Redesigning an antibody against a Synechococcus Hfq-related protein

The surface this antibody covers is a patch of beta strands and an adjoining loop on an Hfq-related RNA-binding protein from an unclassified Synechococcus. The strands expose hydrophobic side chains among charged ones, and the loop carries a threonine and a glutamate.

Target sequence: MTYRFSLADRAVVTDFNTGIPSVRRLQKVIKDRETLEVKLNTGDVFVGQLRWQDPDCLCLADTEGRESLLWRSAIAFIKVRPQS

Starting antibody Fv: VH: EVQLVESGGGLVQPGRSLRLSCAASGFTFSEYSMHWVRQVPGKGLEWVSGIYLNGGSTGYVKSVKGRFTISRDNAKNSLYLQMNSLRAEDTALYYCVKRDYTPSISFGVLSWGQGTLVTVSS VL: DIQMTQSPSTLSASVGDRVTITCRASQSIVNFLAWYQQKPGKAPKFLIYKGSNLDRGTPSRFSGSGDGTEFSLTISSLQPDDFATYYCLEILTRPYTFGQGTKVEIK

Backbone model:
């Protein structure tokens, strides 16, 4: 999988996005600007919109715009919050 | 010791403007989001507006959006609320509020000033 | 926006009584709920964060419980200093919302 892309990289199918249902769901979360509730293995809870994801991290922004980088390995579960 | 001192309140007629100020000390002002909360005397509390650390990301309660503007000057350790097109319903004691910033741990900790009274009346 | 419903609005009690105040959120706020105490002519004083964690200056007779949409504040043995108005606050998303308040009065 290539993290940095040229135009040619758009033509290359990476299994990260198409082979993993959780990644596909989170892509939809980003596209639809859904709000996530993310619980860490520590018990800490983060709530916000997912701005981007990479193989190791999620970038979550709260309603004040504060970004937190959450390592996938530290996450116990994710809930998608109702939009209204 | 955290100290928040509001000023600029007073009696004004509907439709006029007023600018509130809050002088902050006892903490590194630029590291904390700041807020205005108001209270009609003898009544409940209402969050009015908030502003992030460096003046990014502002928020307003629906009833003041478009009329009030929150701002901060981190060099002067000061928070401001510009209140335009004032209405009788804006009559309240306005508190300057500092929020503890750690959203996963201390999200609900607020430090409050003593408030400045705004009265909007004919 | 999240709506907070606090009850009762007024509570009459005697020193030594156990009192309980409730807040209900219109949607889950997880544990993003704080409790505040206010006496006449004073700014609100912080008591509890994350629904149940006592602030360092909060007497141990105070406790908070709940998570999601239903929260409560309990004073196990009411003291003279506890006659005040209490507010819950959700601080999950802007605009942040206070409950309507509960005035605890001498019976």
């Amino acid at each position: 999988m290539t993290y940095r892309f040229s135009l040619a990289d758009r033509a290359v199918v990476t299994d990260f996005n198409t082979g993993i249902p959780s990644v596909r769901r989170l892509q939809k979360v980003i596209k639809d600007r859904e709000t996530l509730e993310v619980k860490l293995n520590t018990g800490d809870v983060f709530v916000g919109q997912l701005r981007w994801q990479d193989p190791d991290c999620l970038c979550l922004a709260d309603t004040e715009g504060r970004e937190s980088l959450l390592w996938r390995s530290a996450i116990a579960f994710i809930k998608v919050r109702p939009q209204s | 010791e955290v100290q928040l001192v509001e000023s600029g309140g007073g009696l004004v007629q509907p439709g006029r403007s007023l600018r509130l100020s809050c002088a902050a000390s006892g903490f590194t002002f630029s590291e904390y989001s700041m807020h205005w909360v108001r209270q009609v005397p003898g009544k409940g509390l209402e969050w009015v507006s908030g502003i992030y650390l460096n003046g990014g990301s502002t928020g307003y309660v629906k009833s003041v959006k478009g009329r009030f503007t929150i701002s901060r000057d981190n060099a002067k350790n000061s928070l401001y609320l510009q209140m335009n097109s004032l209405r009788a319903e804006d009559t309240a004691l306005y508190y300057c509020v500092k929020r503890d910033y750690t959203p996963s741990i201390s999200f609900g900790v607020l430090s409050w000033g003593q408030g400045t009274l705004v009265t909007v009346s004919s | 926006d999240i709506q907070m419903t606090q009850s009762p609005s007024t509570l009459s009690a005697s020193v030594g009584d156990r009192v309980t105040i409730t807040c209900r959120a219109s949607q889950s706020i997880v544990n993003f709920l704080a409790w505040y105490q206010q006496k006449p002519g004073k700014a609100p004083k912080f008591l509890i964060y994350k629904g149940s964690n006592l602030d360092r200056g909060t007497p141990s007779r105070f406790s908070g419980s709940g998570d999601g949409t239903e929260f409560s504040l309990t004073i196990s043995s009411l003291q003279p200093d506890d006659f005040a108005t209490y507010y819950c606050l959700e601080i999950l998303t802007r605009p942040y919302t206070f409950g309507q308040g509960t005035k605890v009065e001498i019976k």

All structures and binding changes described here are a computational model's predictions, not experimental observations. HC and LC mark the antibody's heavy and light chains, and residues without a chain label belong to the target. Numbering is sequential along each chain. Each variant is built on, and compared with, the current lead, which at first is the starting design.

1. What does HC Y52I with LC R94E do? HC Y52, in CDR-H2, rests against the target's E64 and R66, while LC R94, in CDR-L3, touches E64 and hydrogen-bonds through its backbone to T63. The variant scores below the starting design. Its binding geometry is uncertain, but a new glutamate beside E64 could repel it, and isoleucine may cover less surface than tyrosine.

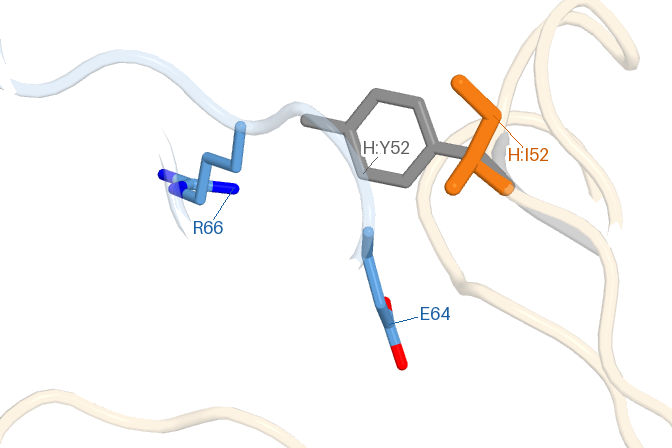
HC Y52I overlaid on the earlier design's pose near E64 and R66, with the old side chain gray, the new one orange and target residues blue. Only one of the repeated predictions is pictured each time, with dashes for its possible hydrogen bonds; some don't hold up in repeat predictions, and the text doesn't count them.

2. How does LC S28L/V30F fare in CDR-L1? The backbone of LC S28 hydrogen-bonds to R81, and LC V30 sits against E37 and V45. Predicted affinity falls sharply, and the model cannot place the antibody reliably. Phenylalanine may be too large for the valine's space, although the two replacements cannot be judged separately.

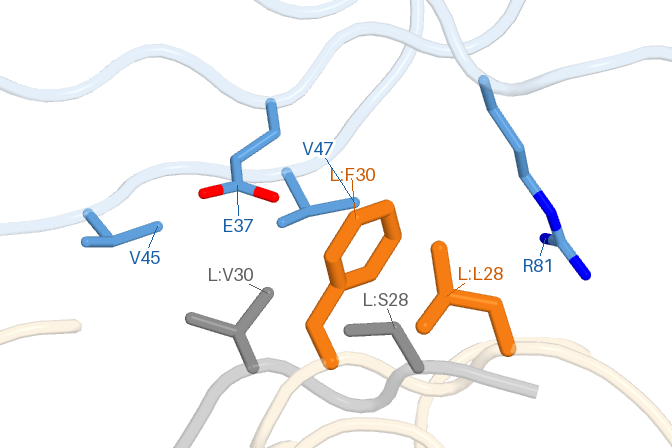
LC S28L/V30F with target residues E37, V45, V47 and R81.

3. What happens when HC R99G is paired with LC L92Y? HC R99, in CDR-H3, forms a salt bridge with E64, and LC L92, in CDR-L3, makes hydrophobic contact with V47. The pair is strongly disfavored by the calculation. No dependable pose emerges, but glycine might leave a gap beside E64, and tyrosine might crowd V47.

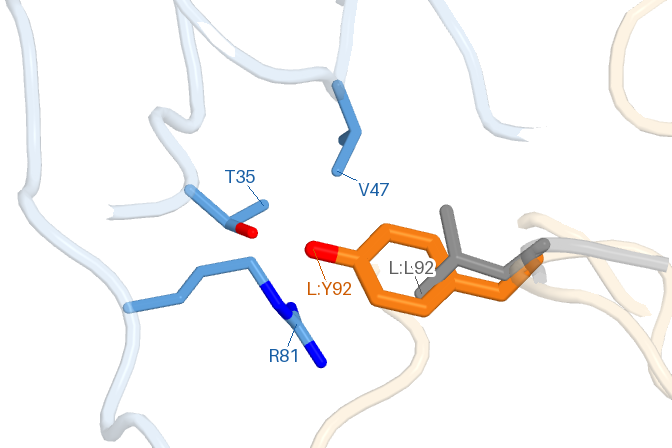
LC L92Y overlaid on the earlier design's pose, with target residues T35, V47 and R81.

4. What about HC S33Q/Y52T with LC L92K? HC S33, in CDR-H1, hydrogen-bonds to E64, HC Y52 lies against E64 and R66, and LC L92 touches V47. This variant scores far below the current lead, and its contacts are unresolved. A charge beside hydrophobic V47 could be costly, as could reshaping the space around E64.

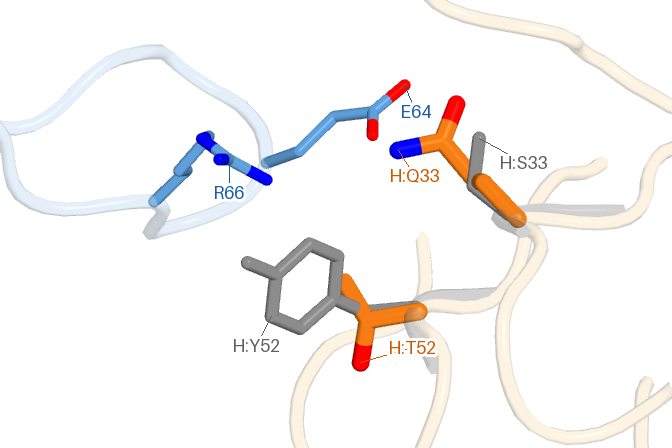
HC S33Q/Y52T overlaid on the earlier design's pose, with target residues E64 and R66.

5. What does HC Y52R do alone? It exchanges the ring lying against E64 and R66 for a long, positively charged side chain. Predicted affinity rises, and this becomes the current lead. The arginine hydrogen-bonds to the backbone of T63 and lies along E64 and G65, though it also approaches the like-charged R51. Elsewhere, the backbone of HC E31 gains a hydrogen bond to R66, HC S33 settles against E64, and HC R99 trades its salt bridge with E64 for simple packing. HC S57 loses its bond to the E64 backbone, and LC T93 eases away from T63. Arginine's reach and hydrogen-bond donors probably suit this acidic loop well enough to offset those losses.

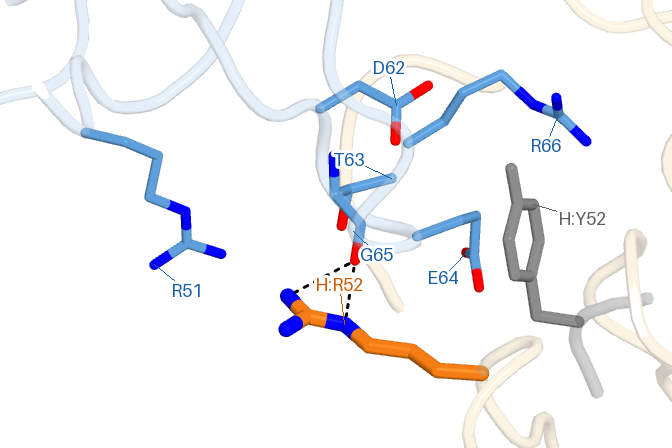
HC Y52R with target residues R51, T63, E64, G65 and R66.

6. How does LC N53S/T93N compare? LC N53, in CDR-L2, has no consistent target contact, and LC T93, in CDR-L3, only grazes T63. The predicted effect is positive, so both replacements join the current lead. The serine still has no steady partner and the asparagine still only brushes T63, so the contacts do not explain the gain or show which replacement supplies it.

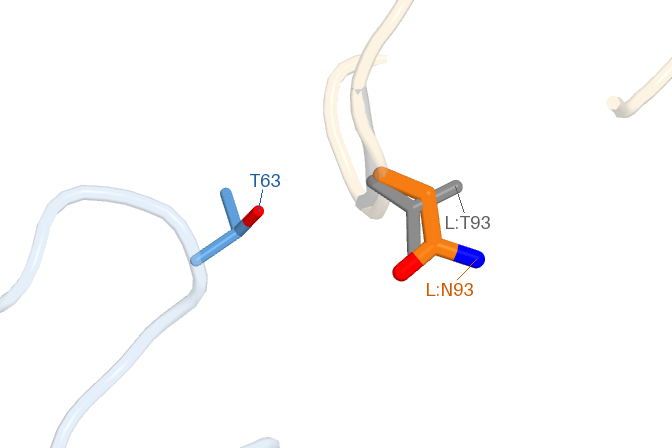
LC T93N with target residue T63.

7. What follows from HC L53G? This CDR-H2 leucine neighbors HC R52 but makes no lasting contact with the target. Predicted affinity falls steeply, and the complex is no longer well defined. The cause is presumably indirect: glycine removes side-chain packing and frees the backbone, which could unsettle the loop presenting HC R52.

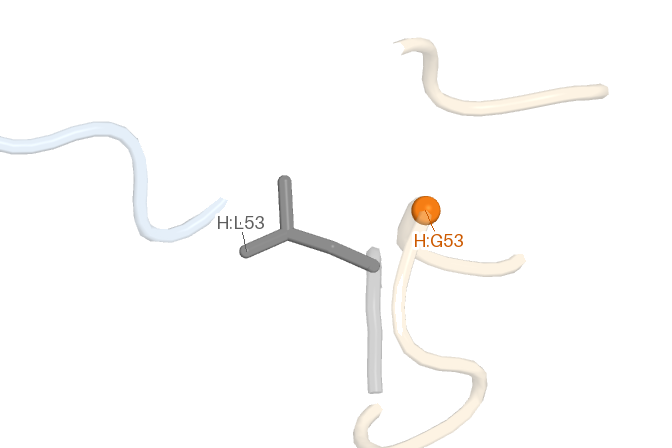
HC L53G, with no target residue close enough to be drawn.

8. How do HC R99H and LC N31Y behave together? HC R99 now rests against E64, while LC N31, in CDR-L1, has no regular partner on the target. The variant scores far below the current lead. Both replacements bring rings into the binding loops, which might be hard to accommodate, but there is no reliable structure to confirm that.

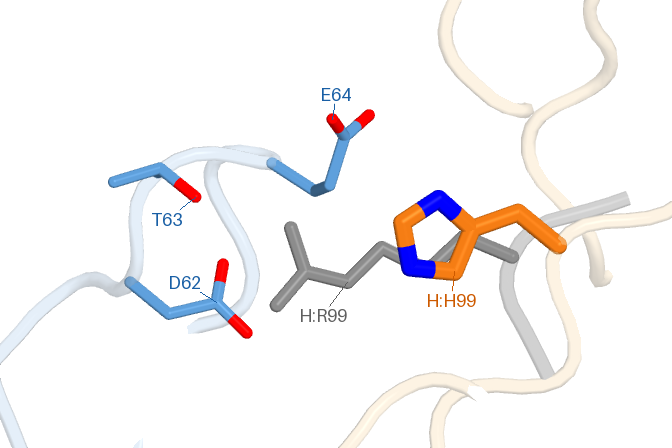
HC R99H with target residues D62, T63 and E64.

9. What does HC R99H do by itself, replacing only the arginine that touches E64? Predicted affinity is essentially unchanged, and the current lead stays. Histidine keeps the E64 contact and LC Y96 gains packing there, while HC I105 and HC S106 lose touch with F46. These shifts may roughly cancel. The large drop in variant 8 therefore depends on adding LC N31Y.

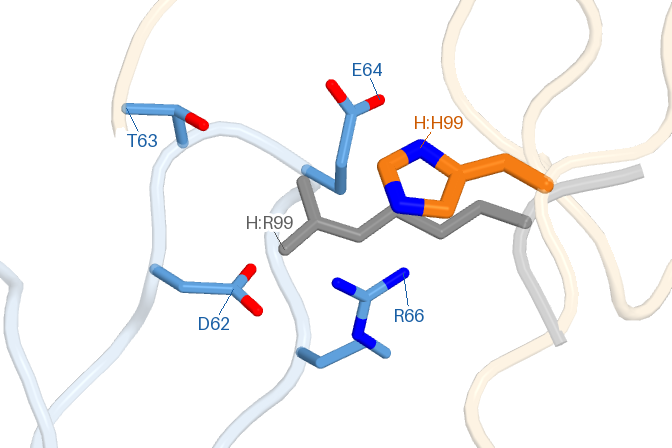
HC R99H with target residues D62, T63, E64 and R66.

10. What is the result of HC S57D/R99H with LC N31Y? Of the old residues, only HC R99 steadily touches the target, at E64. The combination is heavily disfavored by the calculation and yields no trustworthy pose. It probably inherits the difficulty of variant 8, which the aspartate in CDR-H2 does not relieve.

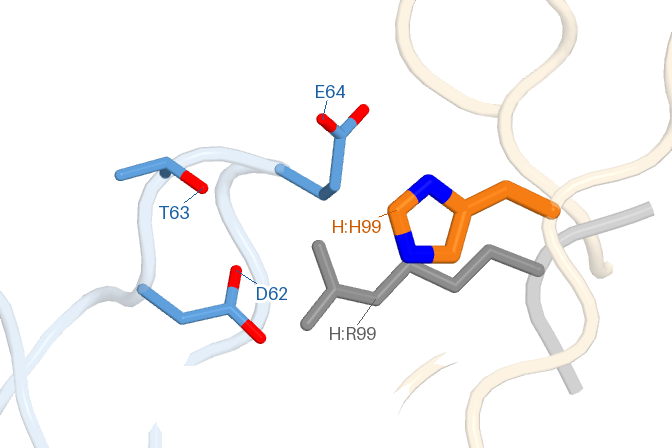
The HC R99H replacement beside target residues D62, T63 and E64.

11. Where does HC L53G/R99H land? HC L53 has no stable target contact, and HC R99 lies against E64. It scores far below the current lead, with no clear binding mode. Since the histidine alone is neutral and the glycine alone is strongly disfavored, losing the leucine is the likelier cause.

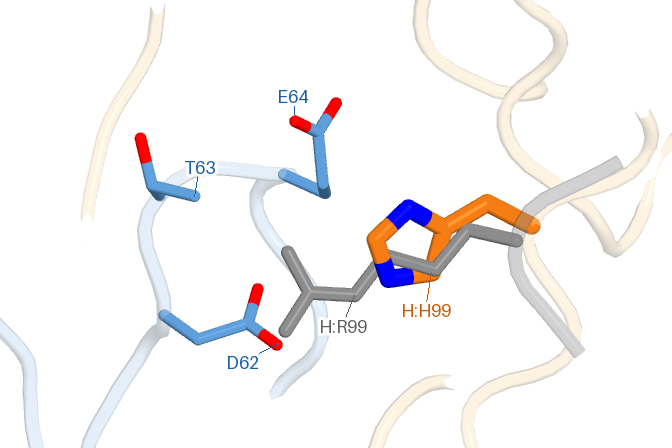
HC R99H overlaid on the earlier design's pose, with target residues D62, T63 and E64.

12. What comes of HC R99A with LC F32Y/L92F? HC R99 touches E64, while LC F32, in CDR-L1, and LC L92 both meet V47. The predicted effect is strongly negative, and the new contacts cannot be assigned. Enlarging both side chains around V47 may overfill that space, and alanine may be too short to reach E64.

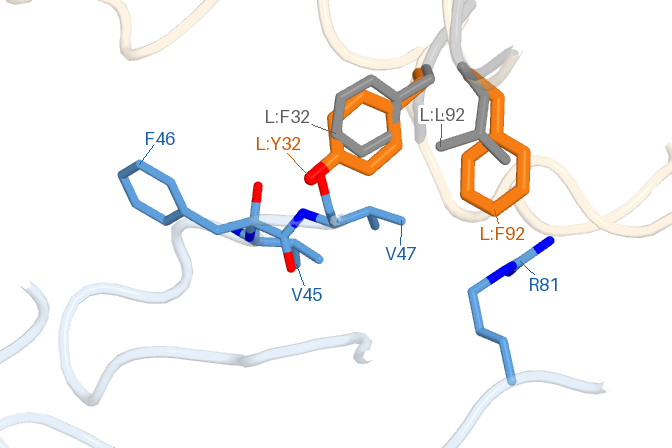
LC F32Y/L92F overlaid on the earlier design's pose, with target residues V45, F46, V47 and R81.

13. How does the model treat LC F32H/N93S/R94D? In the current lead, LC F32 covers V47, LC N93 brushes T63, and LC R94 forms a salt bridge with E64. Predicted affinity falls a long way, leaving the pose in doubt. Aspartate could turn attraction to E64 into repulsion, and histidine is a more polar partner for V47, but neither effect is isolated.

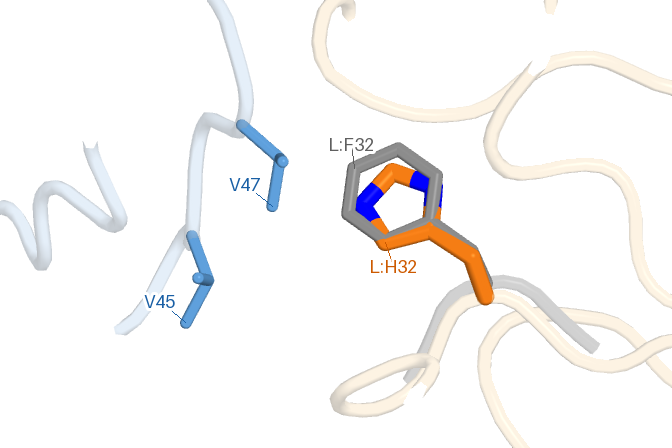
LC F32H with target residues V45 and V47.

14. What about HC R99L with LC F32P/R94W? Both arginines engage E64, the light-chain one through its salt bridge, and LC F32 rests on V47. The variant is strongly disfavored by the calculation, which finds no convincing arrangement. Plausibly, E64 is left with too little countercharge, while proline removes aromatic packing and may distort CDR-L1.

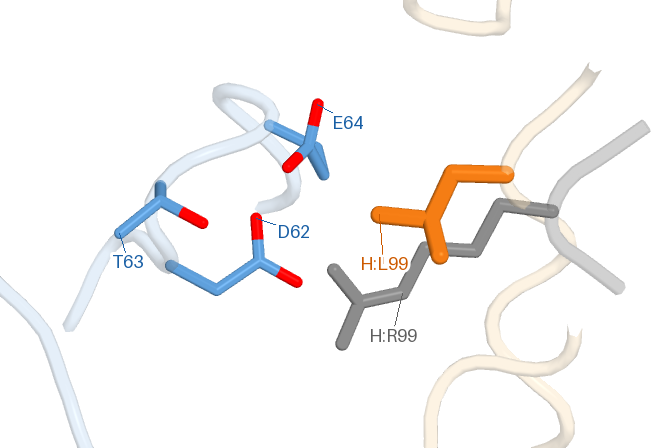
HC R99L with target residues D62, T63 and E64.

15. What does HC P103G do alongside LC N31Y? Neither the CDR-H3 proline nor the CDR-L1 asparagine holds a steady target contact. The variant scores about level with the current lead and is not kept. LC Y31 lies against V45 and hydrogen-bonds to its backbone, LC F32 also reaches V45, and the glycine gains no partner. The added contacts bring no clear predicted benefit, for reasons the structure does not reveal.

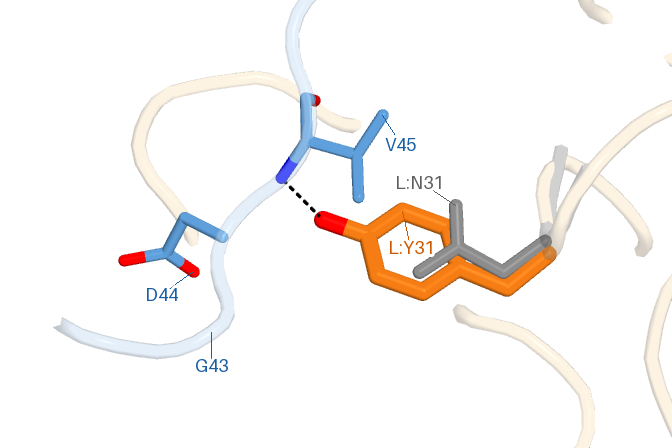
LC N31Y with target residues G43, D44 and V45.

16. What happens with HC R99H/P103G and LC N31Y together? HC R99 touches E64, and the other two old residues have no consistent contact. Predicted affinity rises, and all three replacements enter the current lead. HC H99 stays against E64, LC Y31 and LC F32 engage V45 as in variant 15, and HC G103 remains without a partner. HC Y101 gains packing against D62 and HC S104 hydrogen-bonds to D44, while LC V30 lets go of E37. Only HC P103G separates this from variant 8, suggesting that a more flexible CDR-H3 lets the histidine and tyrosine coexist. The gain belongs to the combination, since variants 9 and 15 are both neutral.

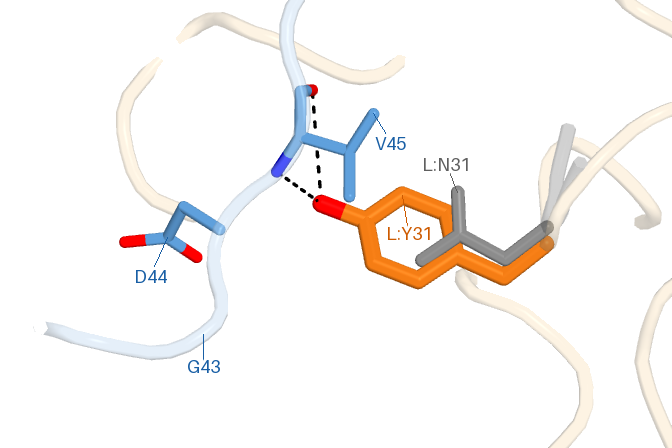
The LC N31Y replacement beside target residues G43, D44 and V45.

17. How does HC F29L/G56D compare? Neither HC F29, in CDR-H1, nor HC G56, in CDR-H2, steadily touches the target. The predicted effect is neutral, so the current lead stands. The new residues make no lasting contacts either. HC S106 gains a hydrogen bond to the V45 backbone and LC V30 regains E37, while HC R52 draws away from R51 and G65, and HC Y101 loses its packing against D62. These indirect changes may balance out.

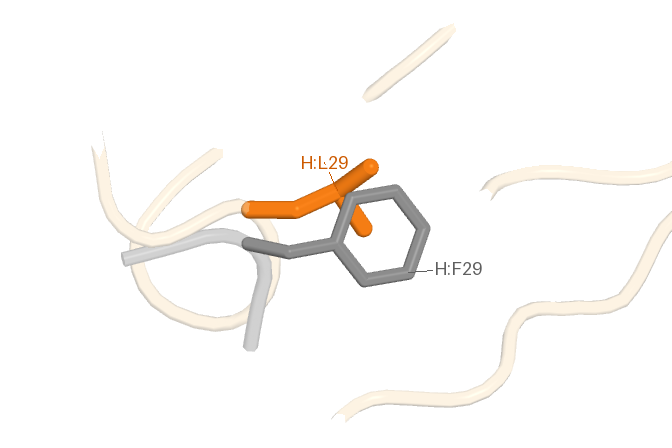
HC F29L, with no target residue near enough to be shown.

The best design overall is variant 16, which carries HC Y52R/R99H/P103G and LC N31Y/N53S/T93N. It scores far above the starting design, and its interface is predicted with confidence.

Final sequence: VH: EVQLVESGGGLVQPGRSLRLSCAASGFTFSEYSMHWVRQVPGKGLEWVSGIRLNGGSTGYVKSVKGRFTISRDNAKNSLYLQMNSLRAEDTALYYCVKHDYTGSISFGVLSWGQGTLVTVSS VL: DIQMTQSPSTLSASVGDRVTITCRASQSIVYFLAWYQQKPGKAPKFLIYKGSSLDRGTPSRFSGSGDGTEFSLTISSLQPDDFATYYCLEILNRPYTFGQGTKVEIK

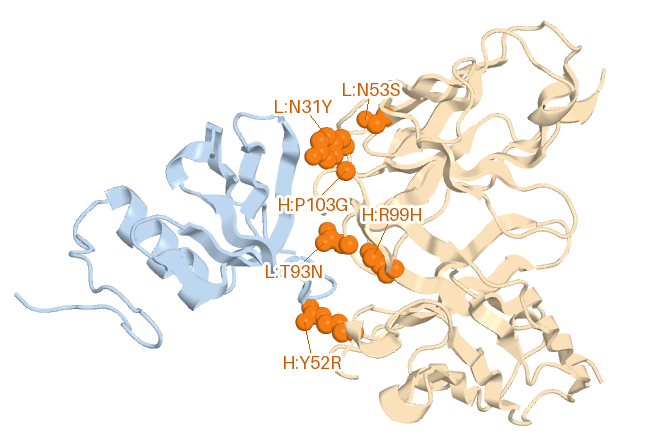
The whole final complex, with the target pale blue, the antibody pale orange and side chains that differ from the start as orange spheres.

So what does this target want from a binder? Around its D62 to R66 stretch, the predictions favor hydrogen-bond donors and positive charge. E64 takes a salt bridge from LC R94, hydrogen bonds from HC S33 and LC Y96, and packing from HC H99. Arginine at HC 52, the one replacement favored on its own, reaches the T63 backbone. LC N93 also bonds to T63 in the final model, and HC Y101 spans D62 and R66.

On the strands, the predictions favor hydrophobic and aromatic side chains: LC V30, LC Y31, LC F32 and LC L92 cover V45 and V47. Nearby, D44 pairs with polar partners, LC K50 and HC S104.

The calculation disfavors variants that put an acid at LC 94, enlarge LC V30 or LC L92, or replace LC F32, although all of these came with other replacements. It also responds to residues with no steady target contact, favoring leucine over glycine at HC 53, and accepting HC H99 with LC Y31 only in the variant that also has glycine at HC 103.